Client: Which surface does my nanobody cover? The target is a head-tail connector protein from Bacillus mycoides.

Target: MKDMLLQDVKSRLRITWDDEDAQLIKTIERGKAYLQNLCGTSFSFEQEDQVKQLLIERCRYEYNNALEDFEKNFRGELQRFIIDAALKERSKNETIQRNIS

Starting nanobody: EVQLVESGGGLVQPGGSLRLSCAASGRTSSIKTSAWFRQAPGQEREFVAGIQSSGILTLYADSVRGRFTNSRDNSKNTLYLQMNSLRAEDTAVYYCAASETDTLGATLFPEAYDYWGQGTLVTVSS

Folding the sequences together gives this model.
Amino acid sequence: MKDMLLQDVKSRLRITWDDEDAQLIKTIERGKAYLQNLCGTSFSFEQEDQVKQLLIERCRYEYNNALEDFEKNFRGELQRFIIDAALKERSKNETIQRNIS
Amino acid sequence: EVQLVESGGGLVQPGGSLRLSCAASGRTSSIKTSAWFRQAPGQEREFVAGIQSSGILTLYADSVRGRFTNSRDNSKNTLYLQMNSLRAEDTAVYYCAASETDTLGATLFPEAYDYWGQGTLVTVSS
Repeated sequence: MKDMLLQDVKSRLRITWDDEDAQLIKTIERGKAYLQNLCGTSFSFEQEDQVKQLLIERCRYEYNNALEDFEKNFRGELQRFIIDAALKERSKNETIQRNIS
Repeated sequence: EVQLVESGGGLVQPGGSLRLSCAASGRTSSIKTSAWFRQAPGQEREFVAGIQSSGILTLYADSVRGRFTNSRDNSKNTLYLQMNSLRAEDTAVYYCAASETDTLGATLFPEAYDYWGQGTLVTVSS
């Protein structure tokens, strides 16, 4: 029933109240779109991996009115994430093409 | 139509620096991403650095991270590659590439680019 991602974000922010859930959901959706647009691909955000952690941290920066600092502080991590995601997507597509043909 | 012209290549000693330029002309407003690639003899083209037209985030190949800086001057439609701490393995022809696609992750792949320069030779040798 409950969105585990919303609960993870609330836990990171030490939020125990529900009054801001609608706002936090919108913050989460903006973060998902940002990360997916950088990579040109979709993620589930359900795995305990780098993309989920980047999403949670971006939500924290936005909630604390510090979003302009997110890219600066995470520049190296974002670079590595984008490269790894693009290479994985290319590798998966090449394998699928070979198996189909 | 977009034309790209690289300049700034040459001979440099190991540990030295060079700055490459890539001047774009034509319908440059359509360019959303740009990149540097390099090709050593007998090798495939290798990604070096990629950037969106916004210029905030850049991607670097692991082999150049910390030594090379990719930047863009939109007022001059020029892409720059500052190369520091050069090594013999940096010897290659360096190519500038541009795409109308606005996806930073796609900058890694030569297939994403419609426009290429003629290249500029960088030789790192004592």

Consultant: A mostly helical patch. Numbering sequentially along each chain, binder L57 and L59 in CDR2 rest on target L38, E71, R75, L78, Q79, I82 and I83. CDR3 hydrogen-bonds to target L38's backbone and covers I83, A86 and L87, while binder E111 forms a salt bridge with target R90. Every structure and outcome here is a computed prediction, with nothing measured.

Client: What does the mutant with T103->N and A112->G, both in CDR3, do?

Consultant: Computed binding goes down. Binder N103 settles against target C39, which threonine only grazes, and position 112 has no stable contact either way. Binder L59 loses target I83, but neither edit can be singled out.

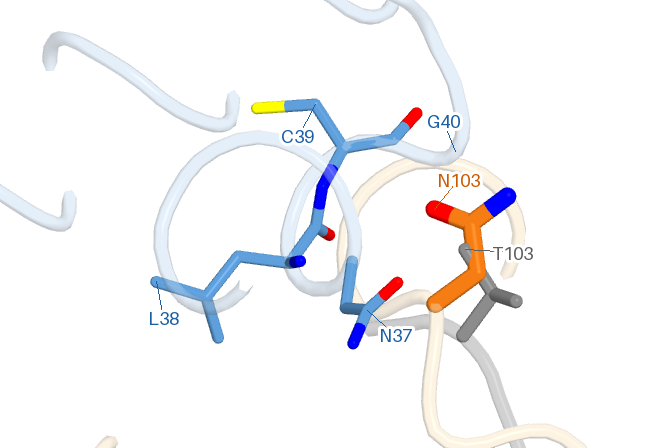
T103->N beside target N37 to G40, with the old side chain gray, the new one orange and target residues blue. In every panel, a dashed line is a polar contact in that particular model; the text goes by what most predictions agree on, which may be fewer bonds.

Client: And T58->E in CDR2?

Consultant: Predicted affinity decreases. Threonine only brushes target Q79, whereas glutamate gains a backbone hydrogen bond there and a salt bridge with target R75. Those favorable-looking contacts leave the decline unexplained.

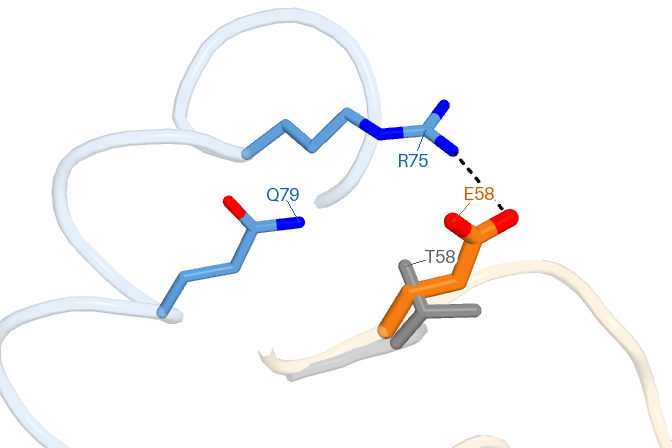
T58->E with target R75 and Q79.

Client: How about L57->T with L108->Y?

Consultant: Computed binding goes down sharply, with no reliable placement for the nanobody. The leucines cover greasy patches, including target L38 and L78 for position 57, and I83 and L87 for 108. Either more polar replacement might fit poorly.

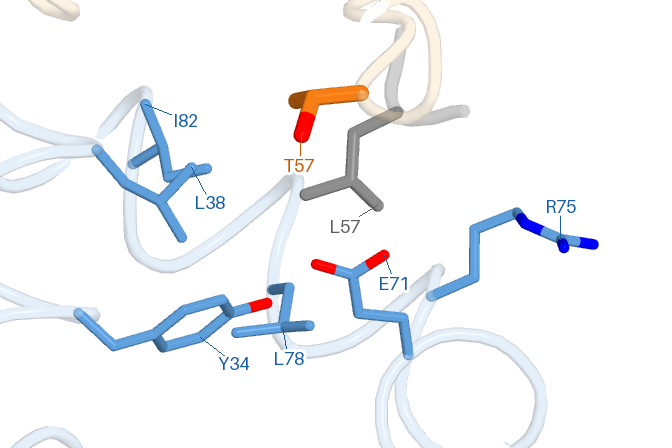
L57->T overlaid on the earlier design's pose, with target Y34, L38, E71, R75, L78 and I82.

Client: T103->S alone?

Consultant: Predicted affinity holds about steady. Serine turns a glancing contact into a hydrogen bond to target C39's backbone, but binder L59 loses target I83, possibly offsetting it.

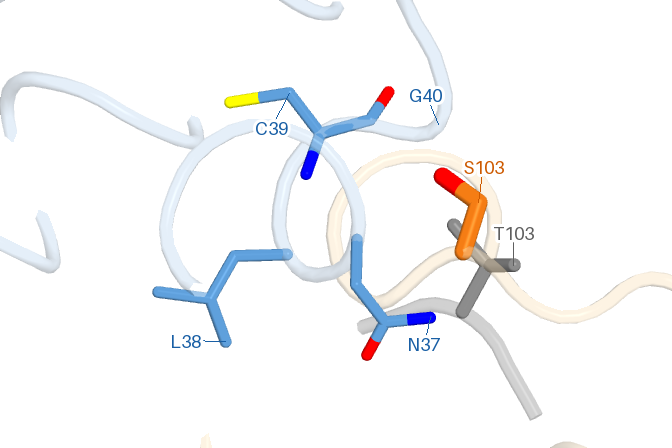
T103->S with target N37 to G40.

Client: What about L59->F?

Consultant: Computed binding goes up, making this mutant the incumbent. Phenylalanine meets the same target residues as leucine, Q79, I82 and I83, and its broader ring probably covers them better. Binder I56 and T58 also gain backbone hydrogen bonds to target R75 and Q79, and binder D102 bonds to target N37.

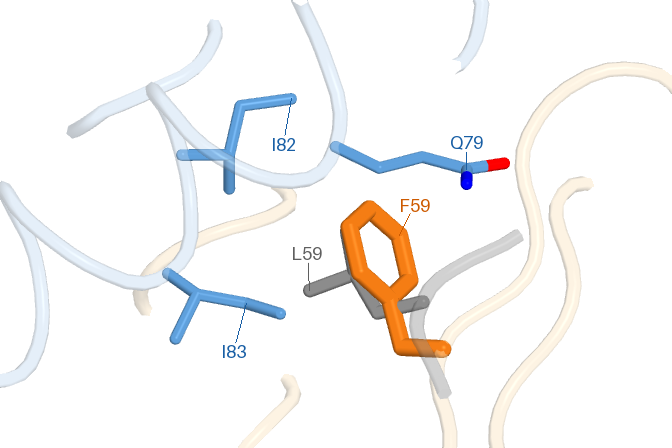
L59->F with target Q79, I82 and I83.

Client: On that incumbent, T58->V with T103->N?

Consultant: Predicted affinity decreases steeply. Valine keeps the backbone bond to target Q79, but binder 103 trades a bond to target N37's backbone for fleeting contact, and D102 loses N37 too. Those losses or threonine 58's missing hydroxyl could be responsible.

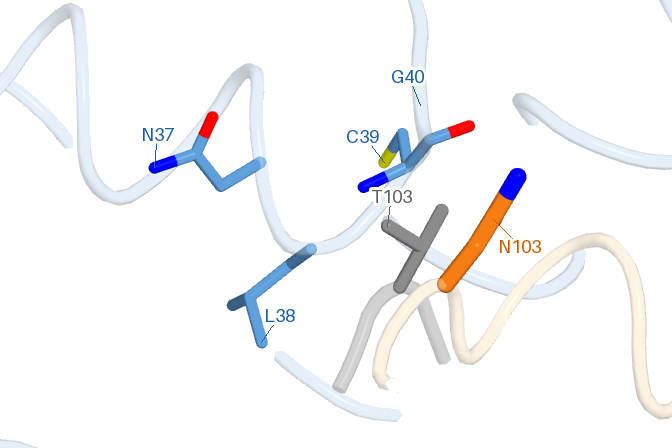
T103->N with target N37 to G40.

Client: I56->V with G105->A?

Consultant: Computed binding is essentially unchanged. Valine preserves isoleucine's contacts with target E71, K72 and R75. Alanine keeps the backbone bond to target L38 and adds packing against C39 and A86, while binder D102 loses target N37. The incumbent stays.

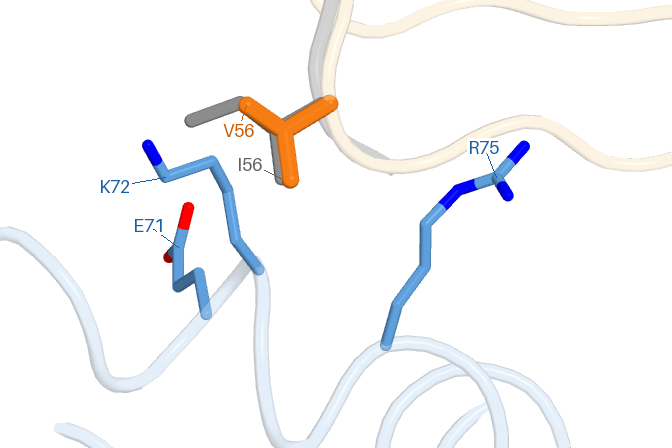
I56->V with target E71, K72 and R75.

Client: I56->Y with F109->Q?

Consultant: There is a large decrease in predicted affinity, and the binding position becomes uncertain. Tyrosine may crowd target E71 and K72, where isoleucine fits, or glutamine may poorly replace the ring lying against target R90.

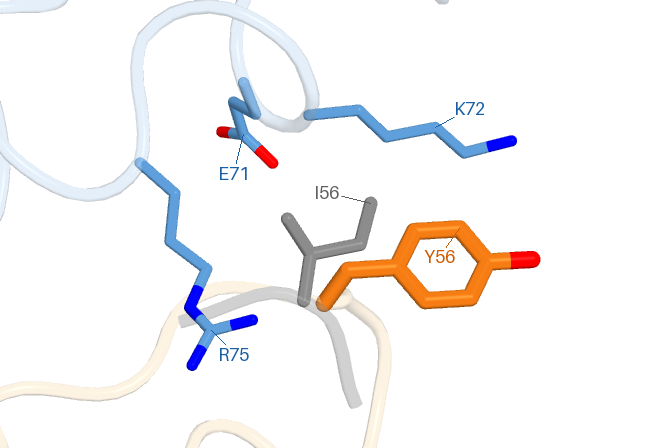
I56->Y with target E71, K72 and R75.

Client: T103->N with G105->A?

Consultant: Predicted affinity increases, and both edits join the incumbent. Binder 103 gives up target N37's backbone to rest against C39 and G40. Alanine's methyl again reaches target C39 and A86, and binder L108 and F109 close onto A86. Snugger CDR3 packing is a plausible cause, though neither edit has given a gain in its other pairings.

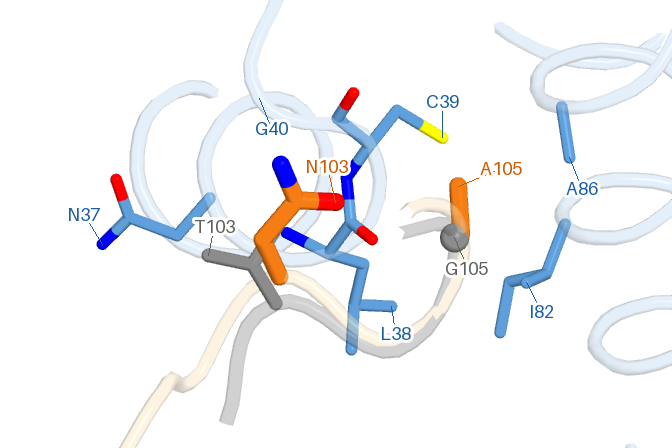
T103->N and G105->A with target N37 to G40, I82 and A86.

Client: From there, F59->L with F109->R?

Consultant: Computed binding goes down heavily, leaving no trustworthy pose. One ring leaves target Q79, I82 and I83, and the other leaves A86 and R90. This pair cannot show which matters more.

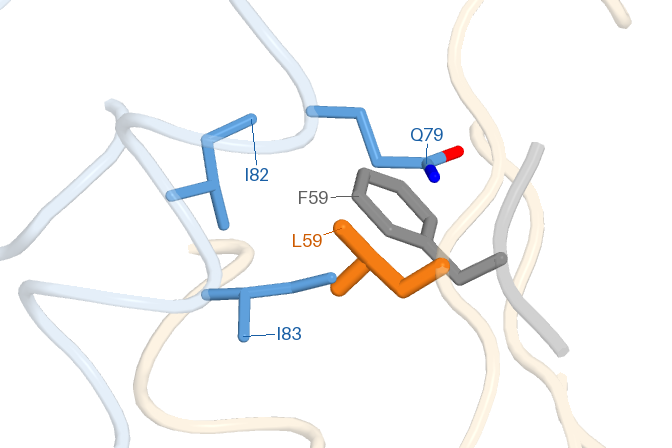
F59->L with target Q79, I82 and I83.

Client: And F109->R with I56->V?

Consultant: Predicted affinity stays roughly level, so the incumbent stands. Valine retains only target E71, arginine puts a positive charge beside target R90, and binder E111 loses its salt bridge. The contacts don't explain this tolerance, but it casts suspicion on F59->L in the previous mutant.

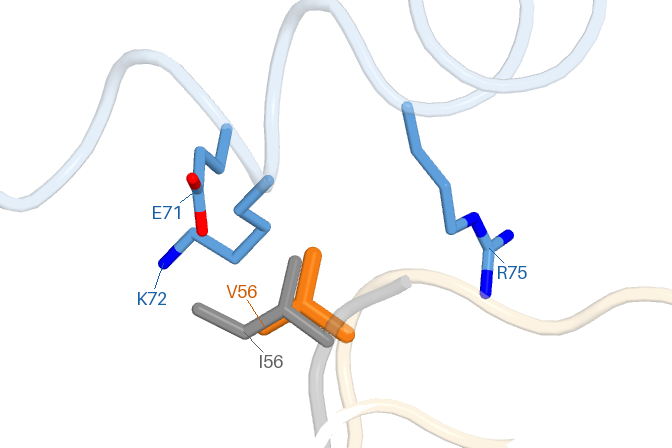
I56->V with target E71, K72 and R75.

Client: Then F59->L by itself?

Consultant: Computed binding goes down a long way. Leucine keeps target Q79 and I82 but misses I83. Binder I56, L104 and L108 also lose packing against target K72, L38 and A86 respectively, suggesting that the ring helps seat both loops.

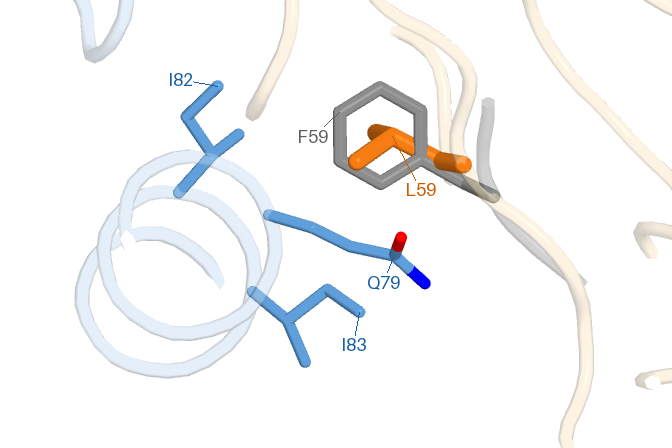
F59->L with target Q79, I82 and I83.

Client: F59->L with I56->V?

Consultant: Again predicted affinity decreases greatly. Leucine misses target I83, valine hardly reaches target E71 and R75, and binder T58 loses its bond to target Q79. Removing the ring already suffices for a drop of this kind.

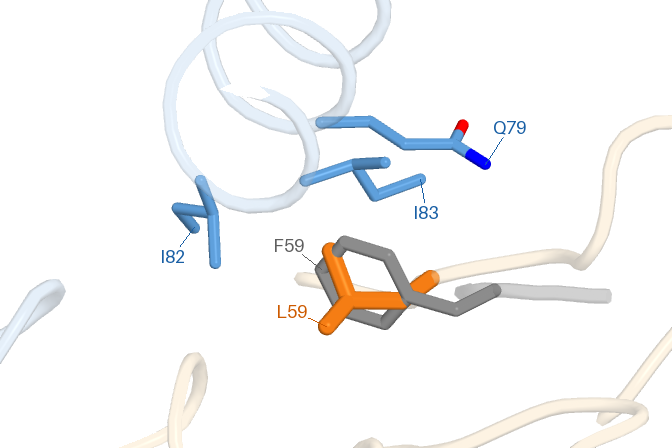
F59->L, from the double mutant, with target Q79, I82 and I83.

Client: Q52->E in CDR2 with L104->V in CDR3?

Consultant: Computed binding barely moves, and neither edit is kept. Glutamate replaces a hydrogen bond to target E71 with a like-charge approach, at no evident net cost. Valine preserves the backbone bond to target L38 and the packing against L38 and I82.

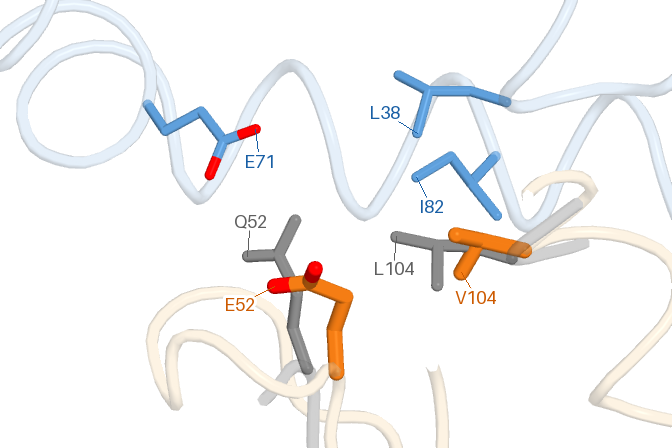
L104->V and Q52->E with target L38, E71 and I82.

Client: What does F59->Y do?

Consultant: Predicted affinity decreases substantially. Tyrosine keeps target Q79 but loses both I82 and I83. Its hydroxyl probably fits badly against these isoleucines, which offer no side-chain hydrogen bonds, so being aromatic seems insufficient.

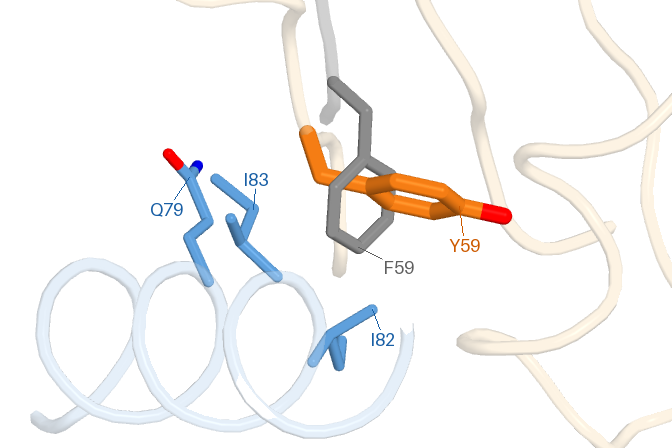
F59->Y with target Q79, I82 and I83.

Client: Q52->R with F59->Q?

Consultant: Computed binding goes down severely, with no dependable arrangement of the complex. Arginine might have paired with target E71, glutamine's former partner. A polar amide replacing the ring over target I82 and I83 is the likelier problem, though the edits aren't separated.

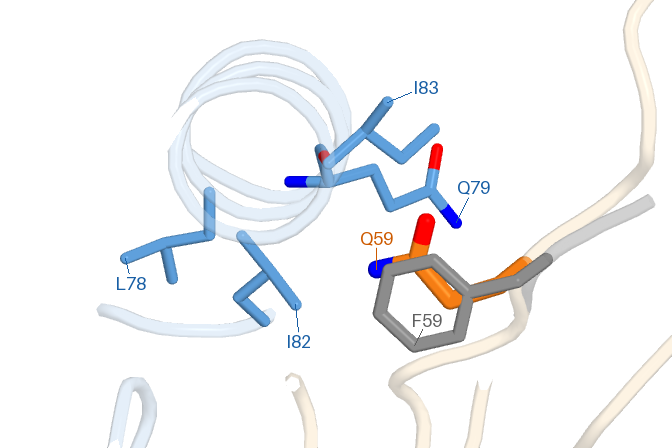
F59->Q with target L78, Q79, I82 and I83.

Client: Which design comes out best?

Consultant: The incumbent carrying L59->F, T103->N and G105->A. Its predicted affinity is far above the starting design's, and its interface is modelled with confidence.

Final nanobody: EVQLVESGGGLVQPGGSLRLSCAASGRTSSIKTSAWFRQAPGQEREFVAGIQSSGILTFYADSVRGRFTNSRDNSKNTLYLQMNSLRAEDTAVYYCAASETDNLAATLFPEAYDYWGQGTLVTVSS

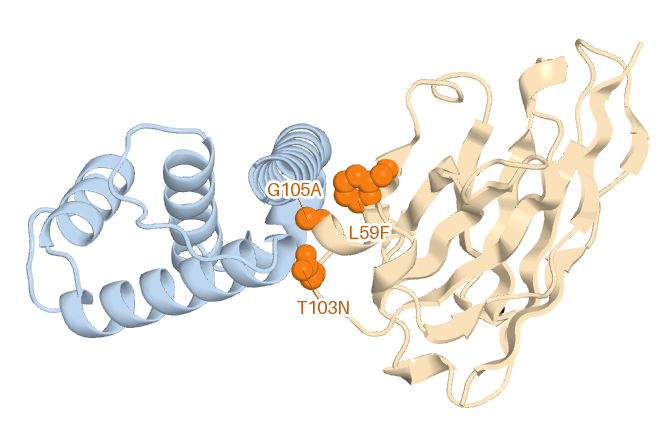
The final complex, with the target pale blue, the binder pale orange and side chains differing from the start as orange spheres.

Client: So what does this target want from a binder?

Consultant: Above all, the predictions favor phenylalanine at binder 59, over target Q79, I82 and I83. They favor N103 and A105 together against target C39, G40 and A86, with the backbone of binder 104 and 105 bonded to target L38. Nonpolar side chains at binder 56, 57, 104 and 108 supply the surrounding packing, although valine is tolerated at 56 and 104 in some pairings. Binder Q52, F109 and E111 make contacts that appear more negotiable.

They disfavor leucine or tyrosine at 59, glutamate at 58 despite its salt bridge, and making 57 and 108 more polar together. On this surface, close nonpolar fit and backbone hydrogen bonds look more valuable than added charge pairs.